# Shaping a nanobody against a VapC toxin

A tryptophan, with its broad, flat ring system, sits in the helical site that this nanobody faces, among tyrosines, leucines and charged side chains. The target is a type II toxin-antitoxin system VapC family toxin from a Bacillota bacterium. Every structure and binding effect here is a computational prediction, not a laboratory measurement.

Target: MVAVKVIDANIILRFLTNDLPEQANQAASLLQKLEEGMERAWLPDLFLTDIIWVLEGYYQQPRTQIREWITTILSLPGLEFSNKEIALTALDLYVENKIDWSDAFTASQMLAGGIKEIISFDQHFDRVKGVTRIEP

Starting nanobody: QVQLQESGGGLVQAGGSLRLSCAASGSSSRINIMGWYRQAPGKQRELLASILDDGFTIYADSVKDRFTISRDNAKNTVYLQINSLKPEDTAVYYCNSFQIDYGYSYGKYWGQGTQVTVSS

In silico complex, binder last:
């Protein structure tokens, strides 16, 4: 059984952006092992958020491109994530409903868990079917 | 609250060198990526160099042999060493910082710019 290791956000960013070709090649080699099931790597929720925000805010990537890249990363058999289906739904909310990533992930968790109400001043949650916003 | 102040620009003869500085104040961040851009009259602002949160550096192909970015964490300052200057390097040089803070938000901040003028 292959031991699980944490994968840092910068490994994935080097692969996706290719800004540093030598490091991008090293990252690609690791991701190939994850694809083949020869390595196991856990991606924490916070690091996924970091990846998305760096891609969006620093690299100025459109949300559709971010969804495509993250969907590919989450498809890797050796990559472990808390709940991949929640992340995929969140990516759709992020792109289609134009909701910030942290809010999209929260809304996806609510939908998956049957939690219908959120106490929030942020009207963006009104864009999510199945979620009811309540102001305090 | 984040403020960036560039310095070190000026008039220099072709072939000369300058060291630009960017001091950051008021920042508290989990991730901080800093970079240098320039904008010549009538042109779009272009990225020259970045220093990533983990310390690795990225350069535009047009300047990678002549420019060097570095960071002094004790002074919270980023530098751009610009060597073998040419008249076409004349521009306003801007410092930029992308930050993810501990309050689960991000921001992108610009300095006011410092003029570099290269005479023949």
């Amino acid at each position: 059984m292959v031991a699980v290791k944490v994968i840092d956000a910068n490994i994935i960013l080097r692969f996706l952006t290719n800004d540093l070709p030598e490091q991008a090649n090293q990252a690609a080699s690791l991701l190939q092992k994850l694809e083949e099931g020869m390595e196991r790597a856990w991606l924490p929720d916070l690091f996924l958020t970091d990846i998305i925000w760096v891609l969006e805010g620093y690299y100025q990537q459109p949300r559709t491109q971010i969804r495509e890249w993250i969907t590919t990363i989450l498809s890797l058999p050796g990559l472990e994530f808390s709940n991949k289906e929640i992340a995929l739904t969140a990516l759709d909310l992020y792109v289609e409903n134009k909701i910030d990533w942290s809010d999209a992930f929260t809304a996806s968790q609510m939908l998956a868990g049957g939690i219908k109400e959120i106490i929030s001043f942020d009207q963006h949650f009104d864009r999510v079917k199945g979620v009811t916003r309540i102001e305090p | 609250q984040v403020q960036l102040q560039e310095s070190g620009g000026g008039l220099v003869q072709a072939g000369g060198s300058l060291r630009l500085s960017c001091a950051a104040s008021g920042s508290s961040s989990r991730i901080n990526i800093m970079g240098w851009y320039r904008q010549a009259p009538g042109k779009q602002r272009e990225l020259l160099a970045s220093i990533l949160d983990d310390g690795f550096t990225i350069y535009a192909d047009s300047v990678k042999d002549r420019f060097t970015i570095s960071r002094d964490n004790a002074k919270n300052t980023v530098y751009l060493q610009i060597n073998s200057l040419k008249p076409e390097d004349t521009a306003v040089y801007y410092c930029n910082s992308f930050q993810i803070d501990y309050g689960y938000s991000y921001g992108k901040y610009w300095g006011q710019g410092t003029q570099v003028t290269v005479s023949s």

Numbering is sequential along each chain. Substitutions are always in the binder, and each variant is built on and compared with the incumbent, the best design so far.

## p.Ile58Gly

Ile58 in CDR2 packs against the target's loop residues Asp19 and Leu20. Is p.Ile58Gly affinity-enhancing, affinity-reducing or affinity-neutral?

Prediction: strongly affinity-reducing. No reliable pose emerges. Glycine leaves nothing to cover Leu20 and may also loosen the binder's backbone.

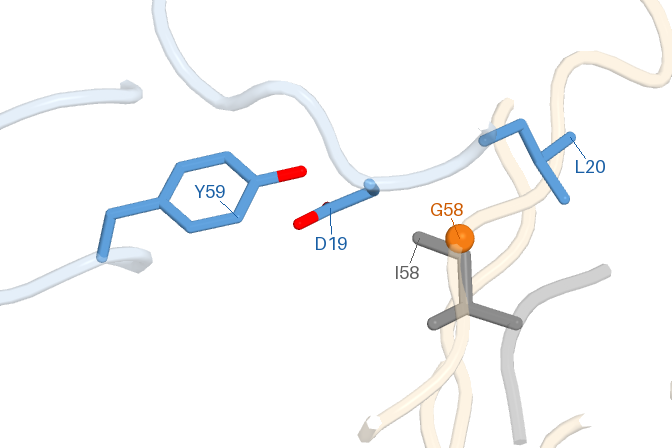
Position 58 in p.Ile58Gly beside target Asp19, Leu20 and Tyr59, with the old side chain gray, the new residue orange and the target blue. Throughout, dashed lines are the polar contacts of just the one model drawn; the text follows the consensus of the predictions, so the two can differ.

## p.Leu52Trp

Leu52 in CDR2 only grazes target Arg14, Leu20 and Tyr59. How does p.Leu52Trp compare with the incumbent?

Prediction: it binds better, and becomes the incumbent. Trp52 packs against target Asn10, Leu13, Arg14, Tyr58 and Tyr59, apparently filling space that leucine leaves open. Binder Phe56 also gains contact with target Arg14, and binder Tyr104 with target Trp53.

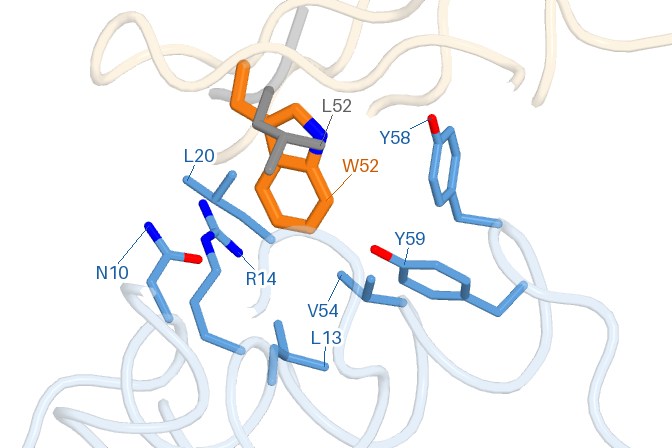
p.Leu52Trp among target Asn10, Leu13, Arg14, Tyr58 and Tyr59.

## p.Ser105Val

Ser105 in CDR3 brushes target Trp53. Would we regret ordering p.Ser105Val?

Prediction: probably, as binding gets far worse. The complex is no longer confidently modelled. So light a contact hardly explains this; perhaps branched valine distorts the loop.

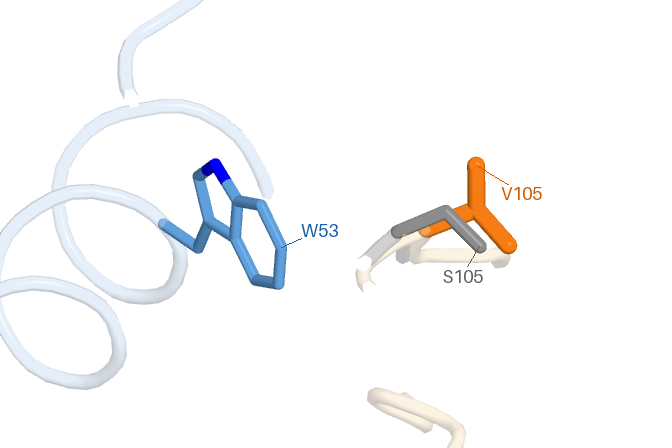
p.Ser105Val beside target Trp53.

## p.Tyr106Leu

Tyr106 in CDR3 lies against target Trp53, Glu56 and Gly57, and hydrogen-bonds to that glutamate. What does p.Tyr106Leu do to binding?

Prediction: it weakens binding greatly. No dependable pose remains, plausibly because leucine offers neither a flat ring nor a hydroxyl.

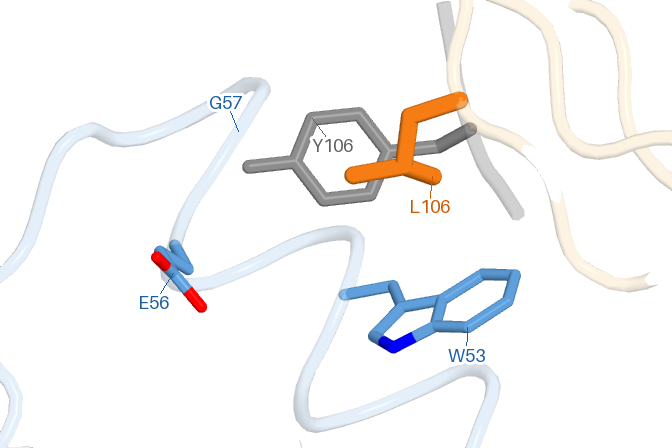
p.Tyr106Leu with target Trp53, Glu56 and Gly57.

## p.Ile33Phe/p.Phe56Tyr/p.Phe98Val/p.Lys108Arg

Ile33 touches target Tyr58, while Phe56 meets Arg14, Leu20 and Gln23. Phe98 covers target Val54, Gly57 and Tyr58, and Lys108 skims Gly57 and Gln60. Should we expect these four substitutions to improve the binder?

Prediction: no, expect a steep decline. The binder's placement becomes uncertain. Reshaping two neighbours of target Tyr58 could spoil the fit, but no single substitution can be blamed.

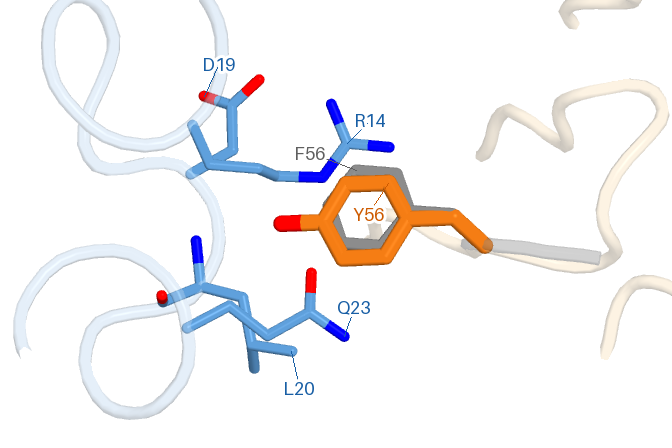
p.Phe56Tyr, laid onto the earlier design's pose, with target Arg14, Asp19, Leu20 and Gln23.

## p.Asp54Asn

Asp54 in CDR2 hydrogen-bonds to target Asn10. Does the binder bind better with p.Asp54Asn?

Prediction: no, worse. Asn54 hardly reaches Asn10. The charged carboxylate is probably the better hydrogen-bond acceptor, and may suit nearby target Arg14.

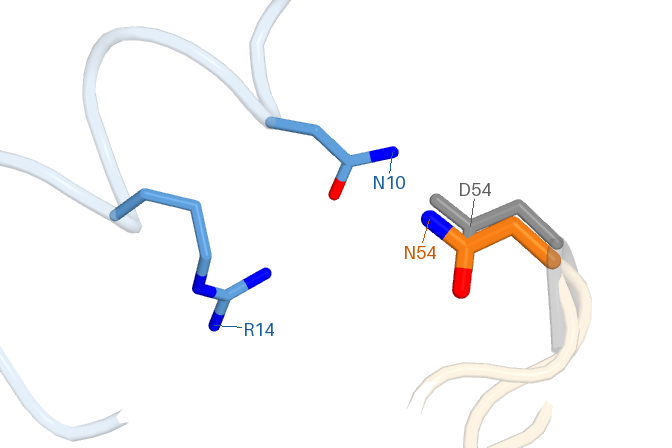
p.Asp54Asn near target Asn10 and Arg14.

## p.Phe56Glu

Phe56 in CDR2 rests on target Arg14, Leu20 and Gln23. How would you categorise p.Phe56Glu: enhancing, reducing or neutral?

Prediction: affinity-enhancing, so it is carried forward. Glu56 still packs on Leu20 and Gln23 and adds a hydrogen bond to Gln23, although binder Trp52 loses target Leu13. Glutamate seems long enough to combine packing with a polar contact.

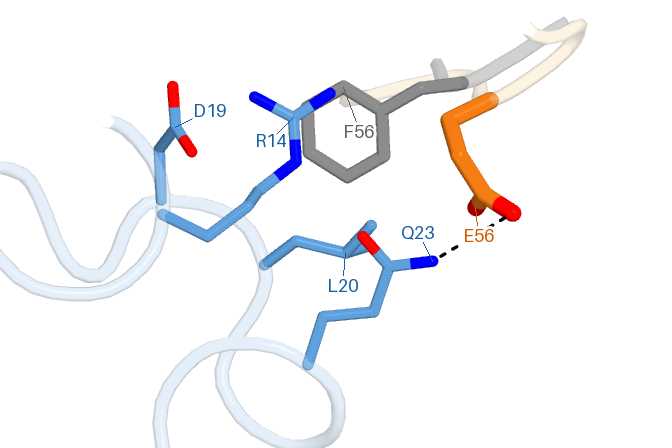
p.Phe56Glu with target Arg14, Asp19, Leu20 and Gln23.

## p.Ser50Trp

Ser50 in CDR2 hydrogen-bonds to target Tyr58. Following p.Ser50Trp, how does the binder compare with the incumbent?

Prediction: it binds far worse. No convincing complex forms. Tryptophan removes the hydroxyl and probably crowds a spot sized for serine.

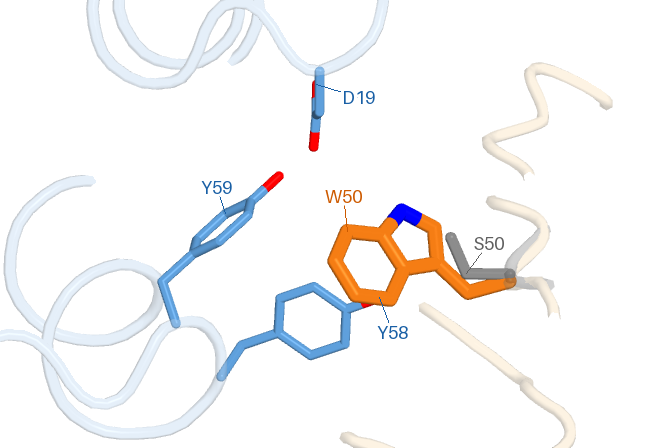
p.Ser50Trp, laid onto the earlier design's pose, with target Asp19, Tyr58 and Tyr59.

## p.Lys108Glu

Lys108 in CDR3 now hydrogen-bonds to the backbone of target Gly57. Is p.Lys108Glu an order we would regret?

Prediction: not really, as binding is about unchanged, and the incumbent stays. Glu108 makes no steady target contact, suggesting that the lysine's bond is worth little.

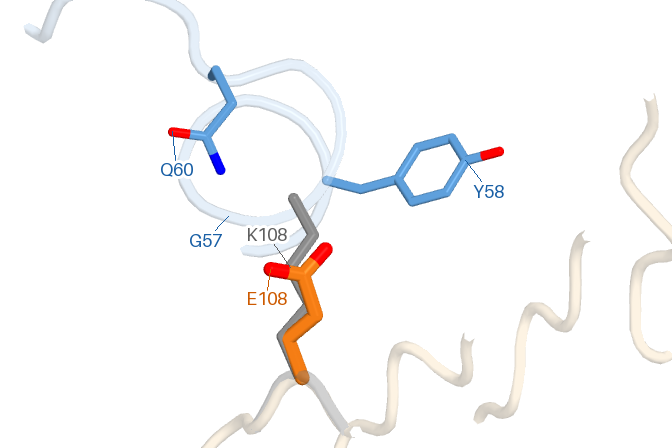
p.Lys108Glu near target Gly57, Tyr58 and Gln60.

## p.Phe98Tyr

Phe98 in CDR3 covers target Val54, Gly57 and Tyr58. What does p.Phe98Tyr do to binding?

Prediction: it weakens binding sharply. One added hydroxyl leaves no trustworthy pose. The ring probably sits too snugly to accommodate an extra polar group.

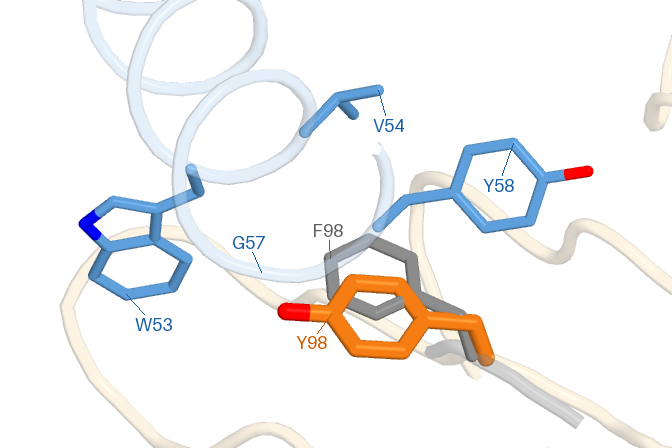
p.Phe98Tyr against target Trp53, Val54, Gly57 and Tyr58.

## p.Ile31Tyr

Ile31 in CDR1 packs against target Asp50. If we introduce p.Ile31Tyr, should the binder improve?

Prediction: yes, improvement is expected, and this becomes the incumbent. Tyr31 packs on target Asn10 and Val54 and hydrogen-bonds to Asn10, which binder Trp52 no longer packs against. A long ring with a polar tip seems to suit this mixed surface.

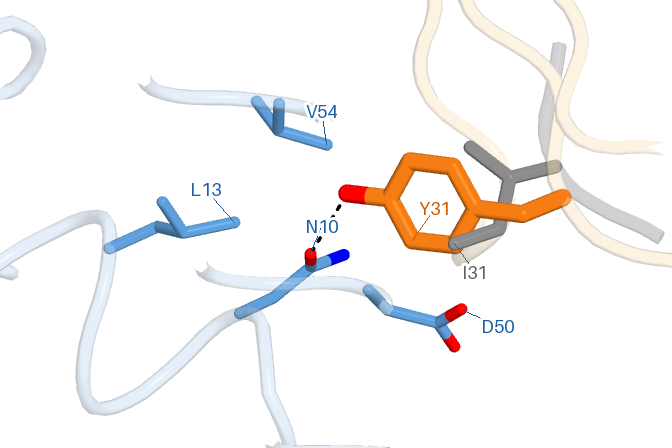
p.Ile31Tyr with target Asn10, Leu13, Asp50 and Val54.

## p.Lys108Thr

Lys108 still bonds to the backbone of target Gly57. Does the binder bind better with p.Lys108Thr?

Prediction: no, about the same, so the incumbent stands. The shorter Thr108 only grazes Gly57, again suggesting that the bond is dispensable.

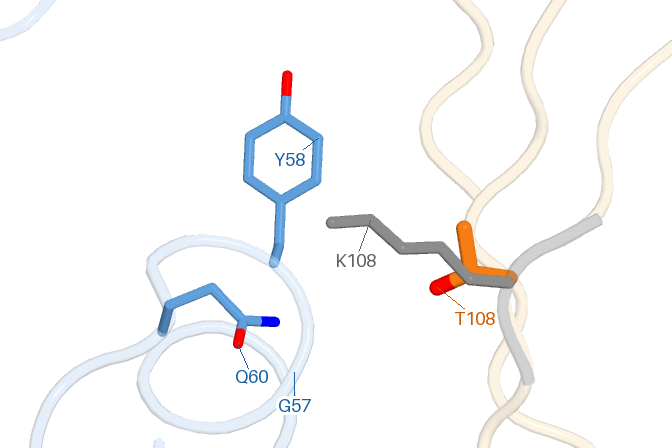
p.Lys108Thr near target Gly57, Tyr58 and Gln60.

## p.Ser28Ile/p.Gly103Ser/p.Tyr104Ser/p.Lys108Thr

Ser28 in CDR1 and Gly103 in CDR3 have no steady target contact. Tyr104 brushes target Trp53 and Ser102, and Lys108 bonds to Gly57. Is this combination enhancing, reducing or neutral?

Prediction: affinity-enhancing, and all four are carried forward. Thr108 skims Gly57, and the other new residues make no steady contact. Elsewhere, binder Asp53 gains a hydrogen bond to target Asn10, and binder Tyr102 packs on target Leu46 and Thr49. The loops may have resettled. Since p.Lys108Thr alone is predicted to be neutral, the others probably contribute, though we cannot say which.

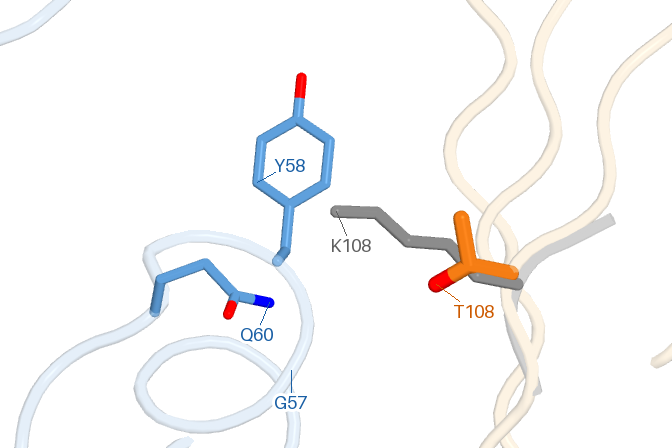
p.Lys108Thr, one of the four substitutions, near target Gly57, Tyr58 and Gln60.

## p.Arg30Lys/p.Glu56Asp/p.Phe98Tyr/p.Ser105Pro

Arg30 forms a salt bridge with target Asp50, and Glu56 touches Leu20 and bonds to Gln23. Phe98 covers target Val54, Gly57 and Tyr58, while Ser105 now packs on Trp53. How does this variant compare with the incumbent?

Prediction: it binds much worse. Its pose is unresolved. p.Phe98Tyr may be enough to explain this, given its earlier result alone, so we learn little about the others.

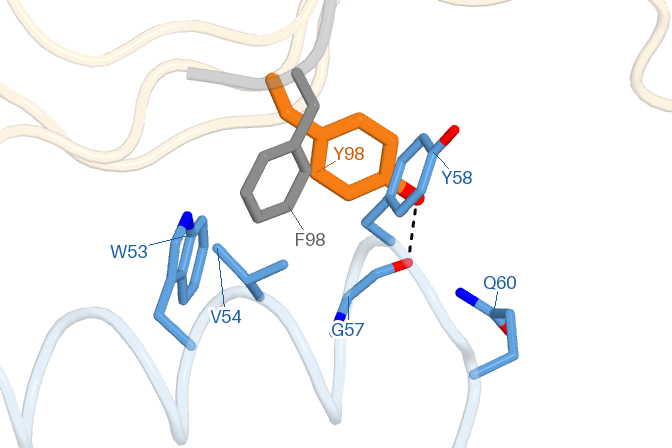
p.Phe98Tyr, one of the four substitutions, with target Trp53, Val54, Gly57, Tyr58 and Gln60.

## p.Tyr31Arg/p.Ile100Val/p.Asp101Asn/p.Tyr106Asn

Tyr31 bonds to target Asn10 and packs on Asp50 and Val54. Ile100 meets target Asp50 and Trp53, Asp101 grazes Trp53, and Tyr106 spans Trp53, Glu56 and Gly57. Would we regret ordering this set?

Prediction: probably, as binding drops steeply. No credible pose is found. Losing both tyrosines is a likely cause, consistent with earlier variants, but the effects cannot be separated.

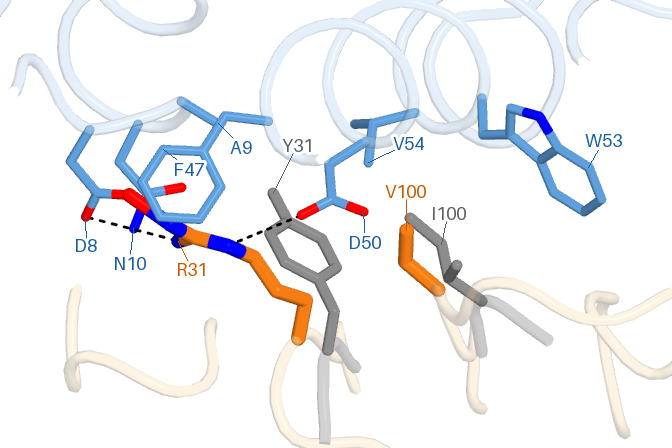
p.Tyr31Arg and p.Ile100Val near target Asn10, Asp50, Trp53 and Val54.

## p.Ile33Val

Ile33 in CDR1 packs against target Tyr58. What does p.Ile33Val do to binding?

Prediction: it weakens binding, so isoleucine stays. Val33 still touches Tyr58, but binder Asp53 loses its bond to target Asn10. Binder Asp54 also moves away from the like-charged target Asp8, which ought to help, so the contacts explain the result only partly. The smaller side chain may let CDR2 shift.

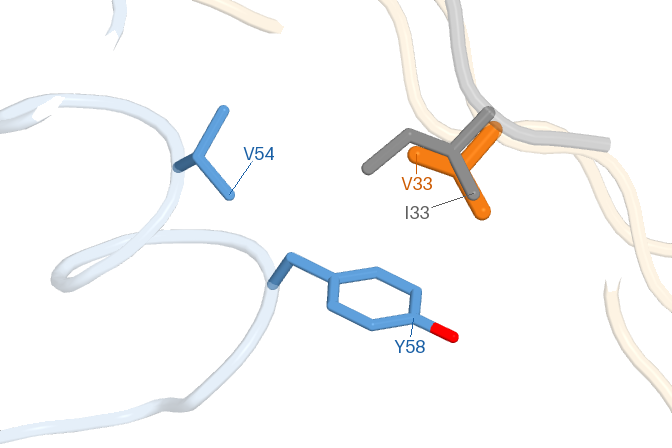
p.Ile33Val beside target Val54 and Tyr58.

## What this target wants

The best design carries p.Ser28Ile/p.Ile31Tyr/p.Leu52Trp/p.Phe56Glu/p.Gly103Ser/p.Tyr104Ser/p.Lys108Thr. It has a confidently modelled interface and is predicted to bind far better than the start.

Final nanobody: QVQLQESGGGLVQAGGSLRLSCAASGSISRYNIMGWYRQAPGKQRELLASIWDDGETIYADSVKDRFTISRDNAKNTVYLQINSLKPEDTAVYYCNSFQIDYSSSYGTYWGQGTQVTVSS

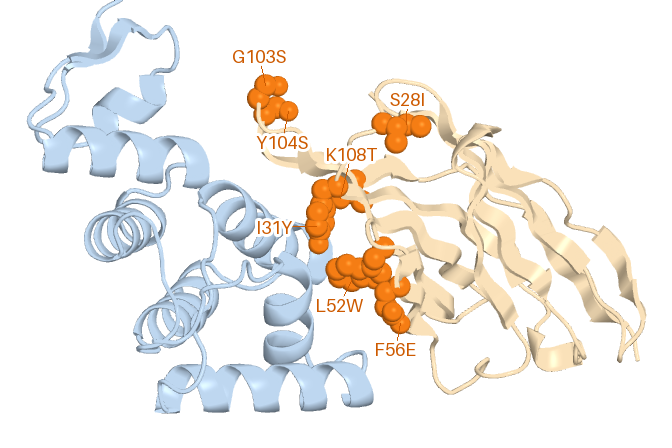
The final complex, with the target pale blue, the binder pale orange and side chains that differ from the start as orange spheres.

The predictions favor aromatic cover for the target helix running from Trp53 to Tyr59: Trp52 against Tyr58, Tyr59 and neighbouring Arg14, Phe98 over Val54 and Gly57, and Tyr106 on Trp53, bonded to target Glu56. Isoleucine suits binder position 33 against Tyr58 and position 58 against Leu20.

They also favor polar partners: binder Tyr31, Asp53 and Asp54 for target Asn10, and binder Glu56 for Gln23. Binder Arg30, Ile100 and Tyr102 meet target Asp50 in the final model, though none is tested alone.

Binder position 108 appears tolerant. The predictions argue against bulk at 50, valine at 105, a hydroxyl on Phe98, neutralising Asp54, and trimming Ile33, Ile58 or Tyr106.